User: An arginine flanked by two others stands out on a helix of HapK, a REDY-like protein from Pseudomonadota. What does a small binder need at this site?

The target sequence is MARQVLLLTYTPRSDVDLDAYHSWLREVDNPFFNGRPAVHRYVNYRVTGAVLGSERFTHFDLLEIEGSGGAGAVFGDPEIARFARDWVRLWGADPDPDSPDQSVNYHVLECEAVAWPVR

The starting binder, 73 residues long, is NKPFTGKQANRFMYELDNVLKALAKEYLEERGLSKEDLTKEEYTALSNELEDWLVEVAPDFIEEMKDEVRKKY

In silico complex, binder last:
């Protein structure tokens, strides 16, 4: 069965100290998610430029899910849900009042592998 | 208790955050404060303490919120 992956795309607020944010990713965020039973592997990426097209976000994460529970297995965990809420408050923008359950700069996309290397 | 889908989990996080925002506002008003008097770190810590309190004192309310999310999604 193909492994389930979450693609998380985002841009921290413009007033964020990126060195501080990256230190927090290395020291807090990455170890937190990689320590969760529902998470097989979690890697944080910074976009360094566009070879073609336009940059729609400055960062993204790939979160490989352990087992078959999907995003619900991850974000249904109250500790993860709290961590995600804290991220928005510390590094993200406040929710849009006209779309209060969305951040314009934060997307969580459920993905499945279409092809996988056999060797 | 059926596990949440990703959309249900996101909706529940939103609904819970709305409750926590209301509790935080009330807590601060009782002390002559508003959200703007706190740093982001202080507000986050307050919200998390209120969440811990809510789970402790009102577990049936928490479960009812989850059930409403399951019905809707």

Advisor: All structures and binding effects here are computed, and only experiments could confirm them. In the starting model, the binder's first helix meets the target's Phe75 and its loop around Pro100. Its second helix faces the target's Arg82, Arg85, Asp86 and Arg89.

User: The first round is p.Gly6Gln/p.Ser47Ile. Binder Gly6 grazes target Ala71 and Gly72, and Ser47 hydrogen-bonds to target Arg89. True or false: predicted binding stays about equal?

Advisor: False; it is predicted to be far worse, with no reliable placement on the target. Glutamine may crowd a tight spot, and isoleucine cannot keep the hydrogen bond, but the effects cannot be separated.

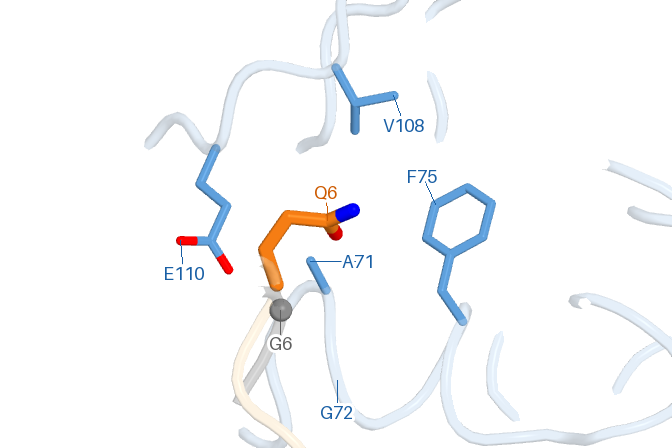
The p.Gly6Gln swap, laid onto the earlier pose near target Ala71, Gly72 and Phe75, with the old side chain gray, the new one orange and target residues blue. Only one of the repeated predictions is pictured each time, with dashes for its possible hydrogen bonds; the text goes by what most predictions agree on, which may be fewer bonds.

User: What verdict would you give p.Gly6Glu alone, at that same first-helix spot?

Advisor: Unfavourable; predicted binding drops sharply, and the docking is uncertain. Glycine has no side chain, so glutamate's bulk or charge may fit poorly this close to the target.

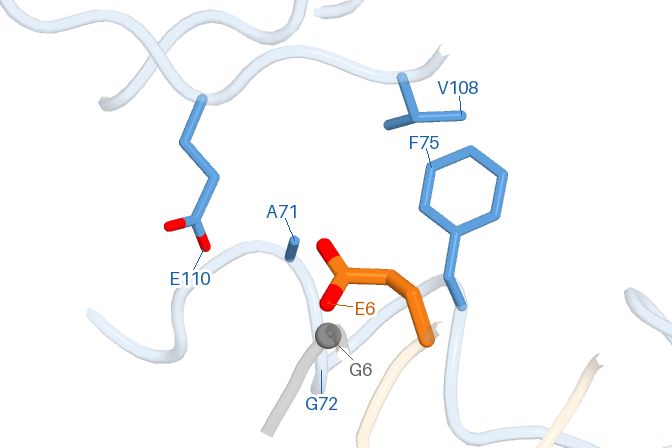
The p.Gly6Glu swap with target Ala71, Gly72, Phe75 and Glu110.

User: Binder Ala9 rests on target Phe75, while Asn48 lies against Arg82 and hydrogen-bonds to Arg85 and Asp86. What's the likely effect of p.Ala9Phe/p.Asn48Asp?

Advisor: Likely a loss in predicted binding, with no dependable arrangement. The ring may be too large, or the aspartate may repel target Asp86; either could be responsible.

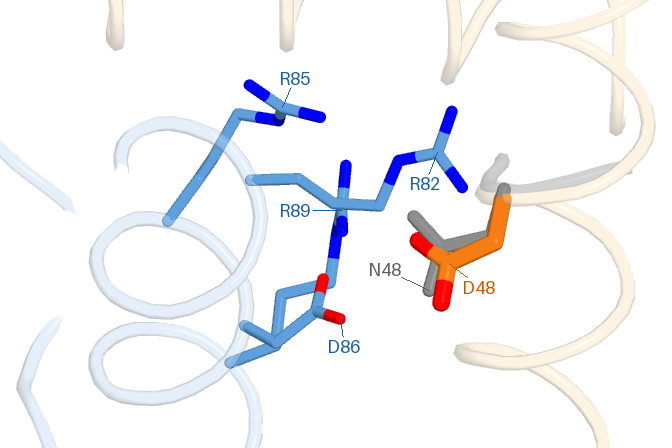
The p.Asn48Asp swap with target Arg82, Arg85, Asp86 and Arg89.

User: Binder Glu51, on the second helix, forms salt bridges with target Arg82 and Arg85. Would p.Glu51Gly be preferred over the best design so far?

Advisor: No, the starting design is predicted to bind far better, and the variant's position is unresolved. Glycine removes the acid that pairs with those arginines and may also loosen the helix.

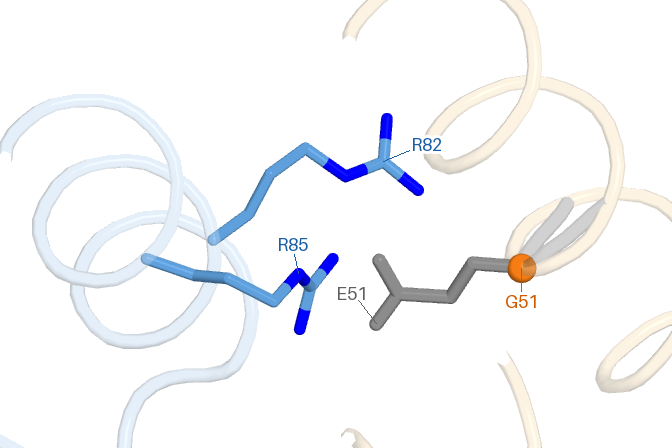
The p.Glu51Gly swap, laid onto the earlier pose beside target Arg82 and Arg85.

User: Take p.Gly6Met, again where the binder skims target Ala71 and Gly72. True or false: predicted binding is about equal?

Advisor: False; it is predicted to be worse, without a trustworthy binding mode. Since uncharged methionine also loses ground, lack of room is a plausible explanation for all the position 6 results.

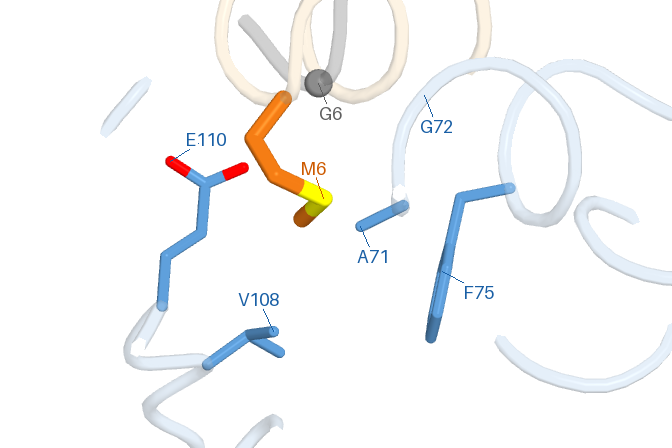
The p.Gly6Met swap with target Ala71, Gly72, Phe75 and Val108.

User: Binder Phe4 sits in a loop and only brushes target Gly72. Your verdict on p.Phe4Leu?

Advisor: Unfavourable; predicted binding goes down, and the placement is doubtful. So faint a contact doesn't explain the loss, though the ring might support the binder's own fold.

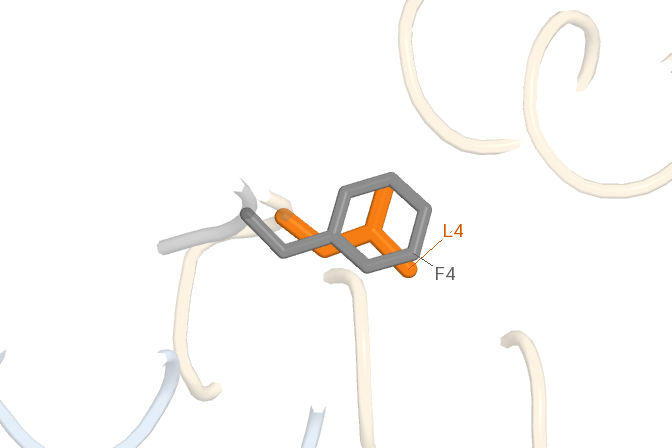
The p.Phe4Leu swap, with no target residue close enough to be drawn.

User: What's the likely effect of p.Ala9Glu/p.Tyr43Phe? Binder Ala9 touches target Phe75, and Tyr43 leans on target Arg89.

Advisor: Likely a large loss in predicted binding, with no settled geometry. A charge beside Phe75 could be costly, although the missing tyrosine hydroxyl may also matter.

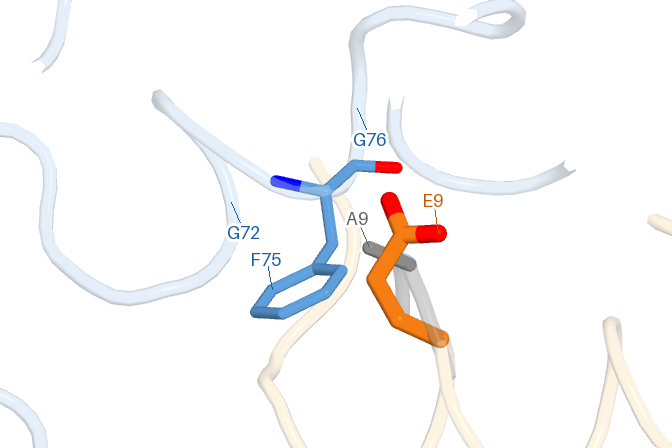
The p.Ala9Glu swap with target Gly72, Phe75 and Gly76.

User: Binder Tyr14 lies on target Pro100, and Lys40 sits against the similarly charged target Arg13. Would p.Tyr14Met/p.Lys40Gln be preferred?

Advisor: No; neither design is predicted to bind better, so the starting one stays. Met14 still covers Pro100, while Gln40 only grazes Arg13, Arg89 and Leu90. Both positions seem tolerant, unless the effects cancel.

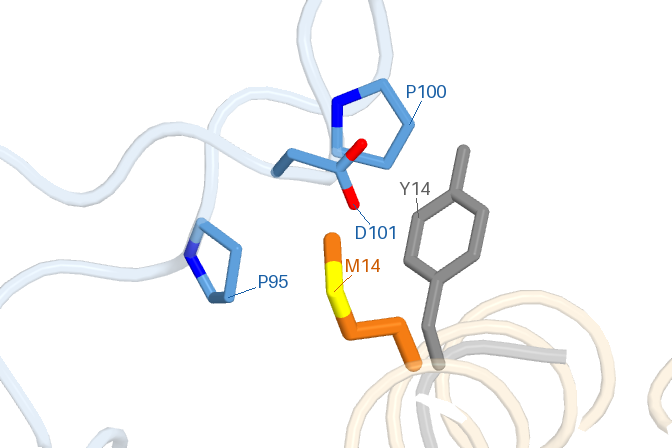
The p.Tyr14Met swap with target Pro95, Pro100 and Asp101.

User: Consider p.Glu51Gln, at the binder's link to target Arg82 and Arg85. True or false: predicted binding is about equal?

Advisor: False; it is predicted to be worse, and the complex is poorly defined. Glutamine keeps roughly the same shape without the charge. Together with the glycine result, this suggests that the negative charge matters.

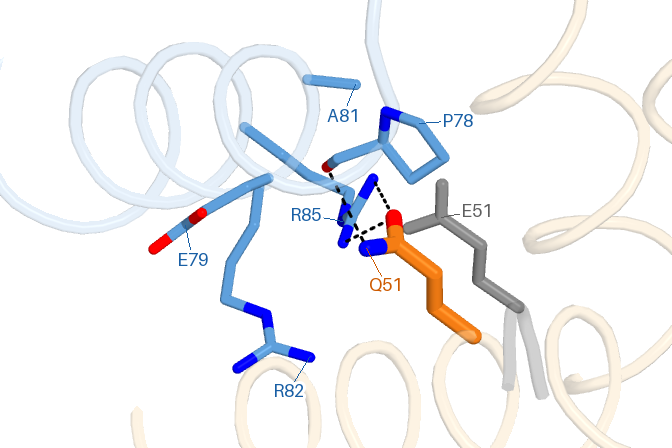
The p.Glu51Gln swap with target Ala81, Arg82 and Arg85.

User: On the first helix, binder Asn10 hardly reaches target Asp101, and Tyr14 covers Pro100. Your verdict on p.Asn10Met/p.Tyr14Phe?

Advisor: Favourable; predicted binding goes up, making this the best design so far. Met10 settles against target Phe75 and Val108, and Phe14 against Pro100, Asp101 and Val104. Binder Met13 shifts from Phe75 toward Ala84 and Arg85, and Asn18 hydrogen-bonds to the backbone of target Pro97. Binder Tyr43 lets go of Arg89, and Asn48 of Arg85. Better nonpolar coverage probably helps, but neither swap can take sole credit.

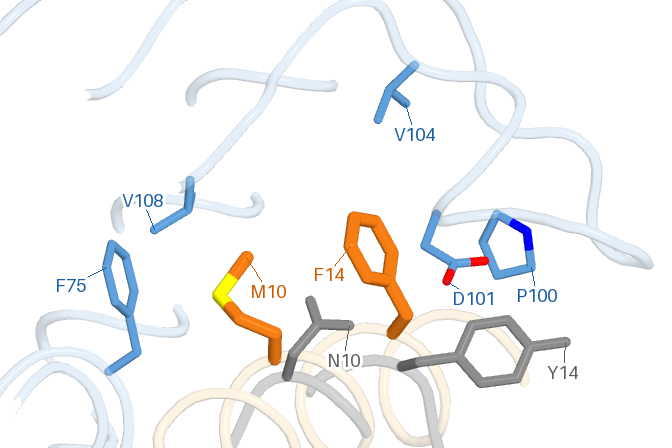
The p.Asn10Met/p.Tyr14Phe swaps with target Phe75, Pro100, Asp101, Val104 and Val108.

User: In that design, binder Asn48 touches target Arg82, with a backbone hydrogen bond, and also hydrogen-bonds to Asp86. What's the likely effect of p.Asn48His?

Advisor: Likely a gain in predicted binding, and the swap is carried forward. His48 keeps those interactions and also presses against Asp86, so its polar ring plausibly adds surface without sacrificing hydrogen bonding. Contacts shift elsewhere too: binder Tyr43 regains Arg89 and Phe14 reaches Pro95, while Glu41 leaves Leu90.

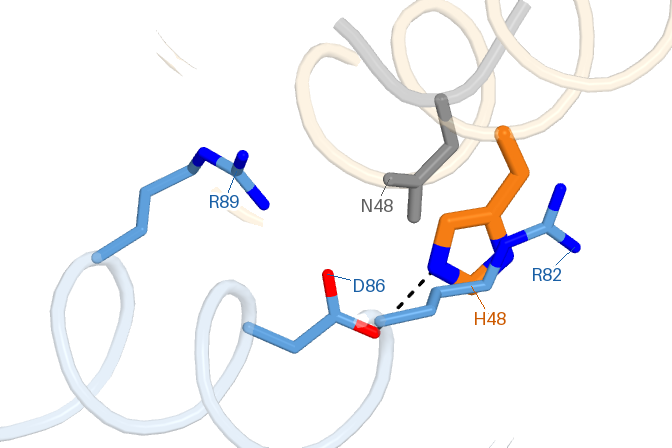
The p.Asn48His swap with target Arg82, Asp86 and Arg89.

User: Binder Asp52 forms a salt bridge with target Arg82. Would p.Asp52Gln be preferred?

Advisor: No, the best design so far is predicted to bind better. Gln52 finds no lasting contact with the target, so the lost charge pair is the likely cost.

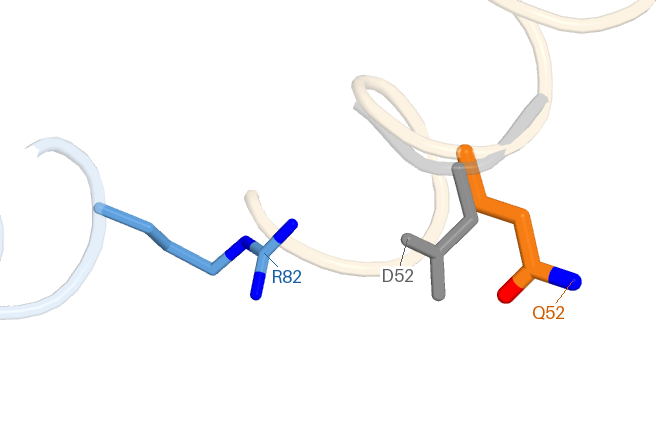
The p.Asp52Gln swap with target Arg82.

User: Binder Ser47 now only brushes target Arg89. True or false: p.Ser47Asp leaves predicted binding about equal?

Advisor: False; it is predicted to bind better and becomes the best design so far. Asp47 forms salt bridges with target Arg85 and Arg89, and binder Asp17 gains one with Arg85. These attractions apparently outweigh the like charge of nearby target Asp86.

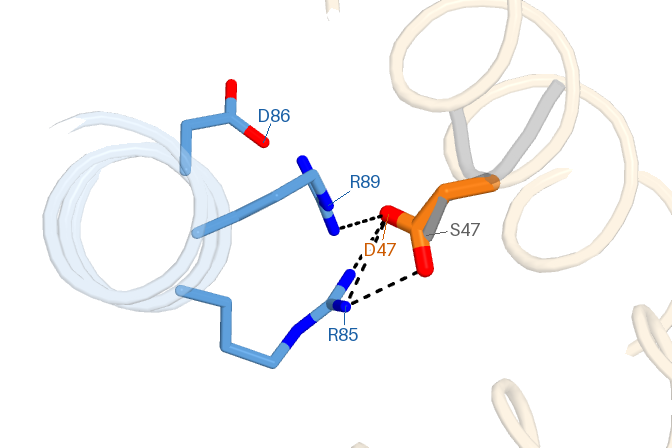
The p.Ser47Asp swap with target Arg85, Asp86 and Arg89.

User: Your verdict on p.His48Phe, where the binder's histidine contacts and hydrogen-bonds with target Arg82 and Asp86?

Advisor: Unfavourable; predicted binding falls steeply. Phe48 still touches Arg82 but loses the hydrogen bonds and the contact with Asp86, while binder Thr44 switches from Arg89 to Asp86. A ring alone seems insufficient: asparagine and histidine can donate a side-chain hydrogen bond, and phenylalanine cannot.

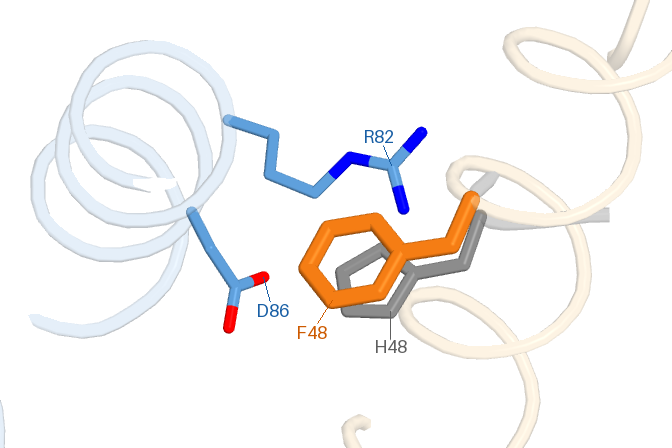
The p.His48Phe swap with target Arg82 and Asp86.

User: Binder Phe14 lies over target Pro95 and Pro100. What's the likely effect of p.Phe14His?

Advisor: Likely no real change in predicted binding, so Phe14 stays. His14 keeps Pro100 but not Pro95, and binder Asn18 loses its hydrogen bond to Pro97. Every residue tried here reaches Pro100, which may explain the tolerance.

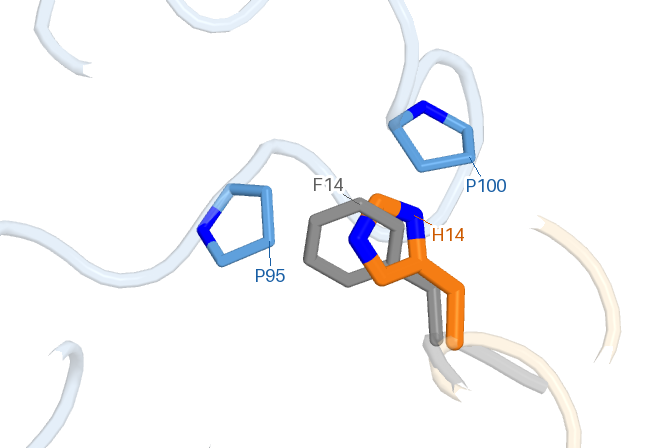
The p.Phe14His swap with target Pro95 and Pro100.

User: Binder Ala9 still meets target Phe75, and Asp52 pairs with Arg82. Would p.Ala9Lys/p.Asp52Glu be preferred?

Advisor: No, the best design so far is predicted to bind far better, and the variant has no convincing fit. Glutamate preserves the charge, so suspicion falls on a long lysine crowding Phe75, though neither swap is tested alone.

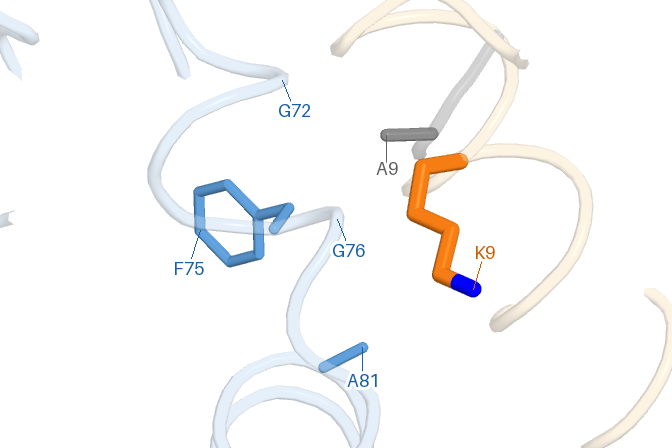
The p.Ala9Lys swap with target Gly72, Phe75, Gly76 and Ala81.

User: Binder Lys40 now rests on target Leu90, near the positive Arg13. True or false: p.Lys40Asn leaves predicted binding about equal?

Advisor: True, about equal in the predictions, so Lys40 stays. Asn40 keeps the Leu90 contact and removes the like-charge pairing. As the earlier glutamine hints, that repulsion probably costs little.

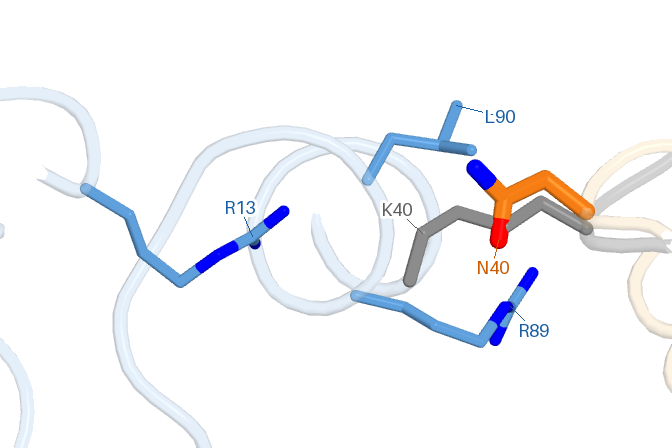
The p.Lys40Asn swap with target Arg13, Arg89 and Leu90.

User: Which design comes out best overall?

Advisor: The one carrying p.Asn10Met/p.Tyr14Phe/p.Ser47Asp/p.Asn48His. It is predicted to bind far better than the starting design, with a confidently modelled interface.

Its sequence is NKPFTGKQAMRFMFELDNVLKALAKEYLEERGLSKEDLTKEEYTALDHELEDWLVEVAPDFIEEMKDEVRKKY

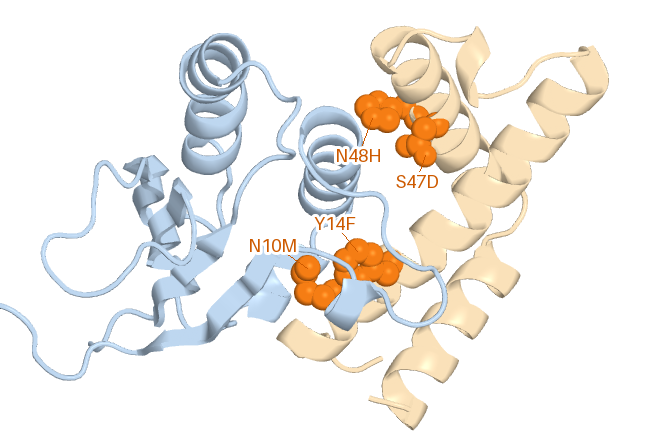
The whole final complex, with the target pale blue, the binder pale orange and the side chains that differ from the start as orange spheres.

User: So what does this target want from a binder?

Advisor: The predictions favor acids facing the target's arginines: binder Asp47 for Arg85 and Arg89, Glu51 for Arg82 and Arg85, and Asp52 for Arg82. Asp17 also pairs with Arg85, though it is never varied. At binder position 48, they favor a polar side chain that can hydrogen-bond to target Asp86, with histidine the best tried.

On the first helix, they favor Met10 against target Phe75 together with Phe14 over Pro100, although position 14, like position 40, accepts alternatives. Small residues look safest at positions 6 and 9, with the caveat that Ala9 only changes alongside other swaps.

They argue against enlarging those small residues, neutralizing Glu51 or Asp52, putting phenylalanine at position 48, or trading Phe4 for leucine.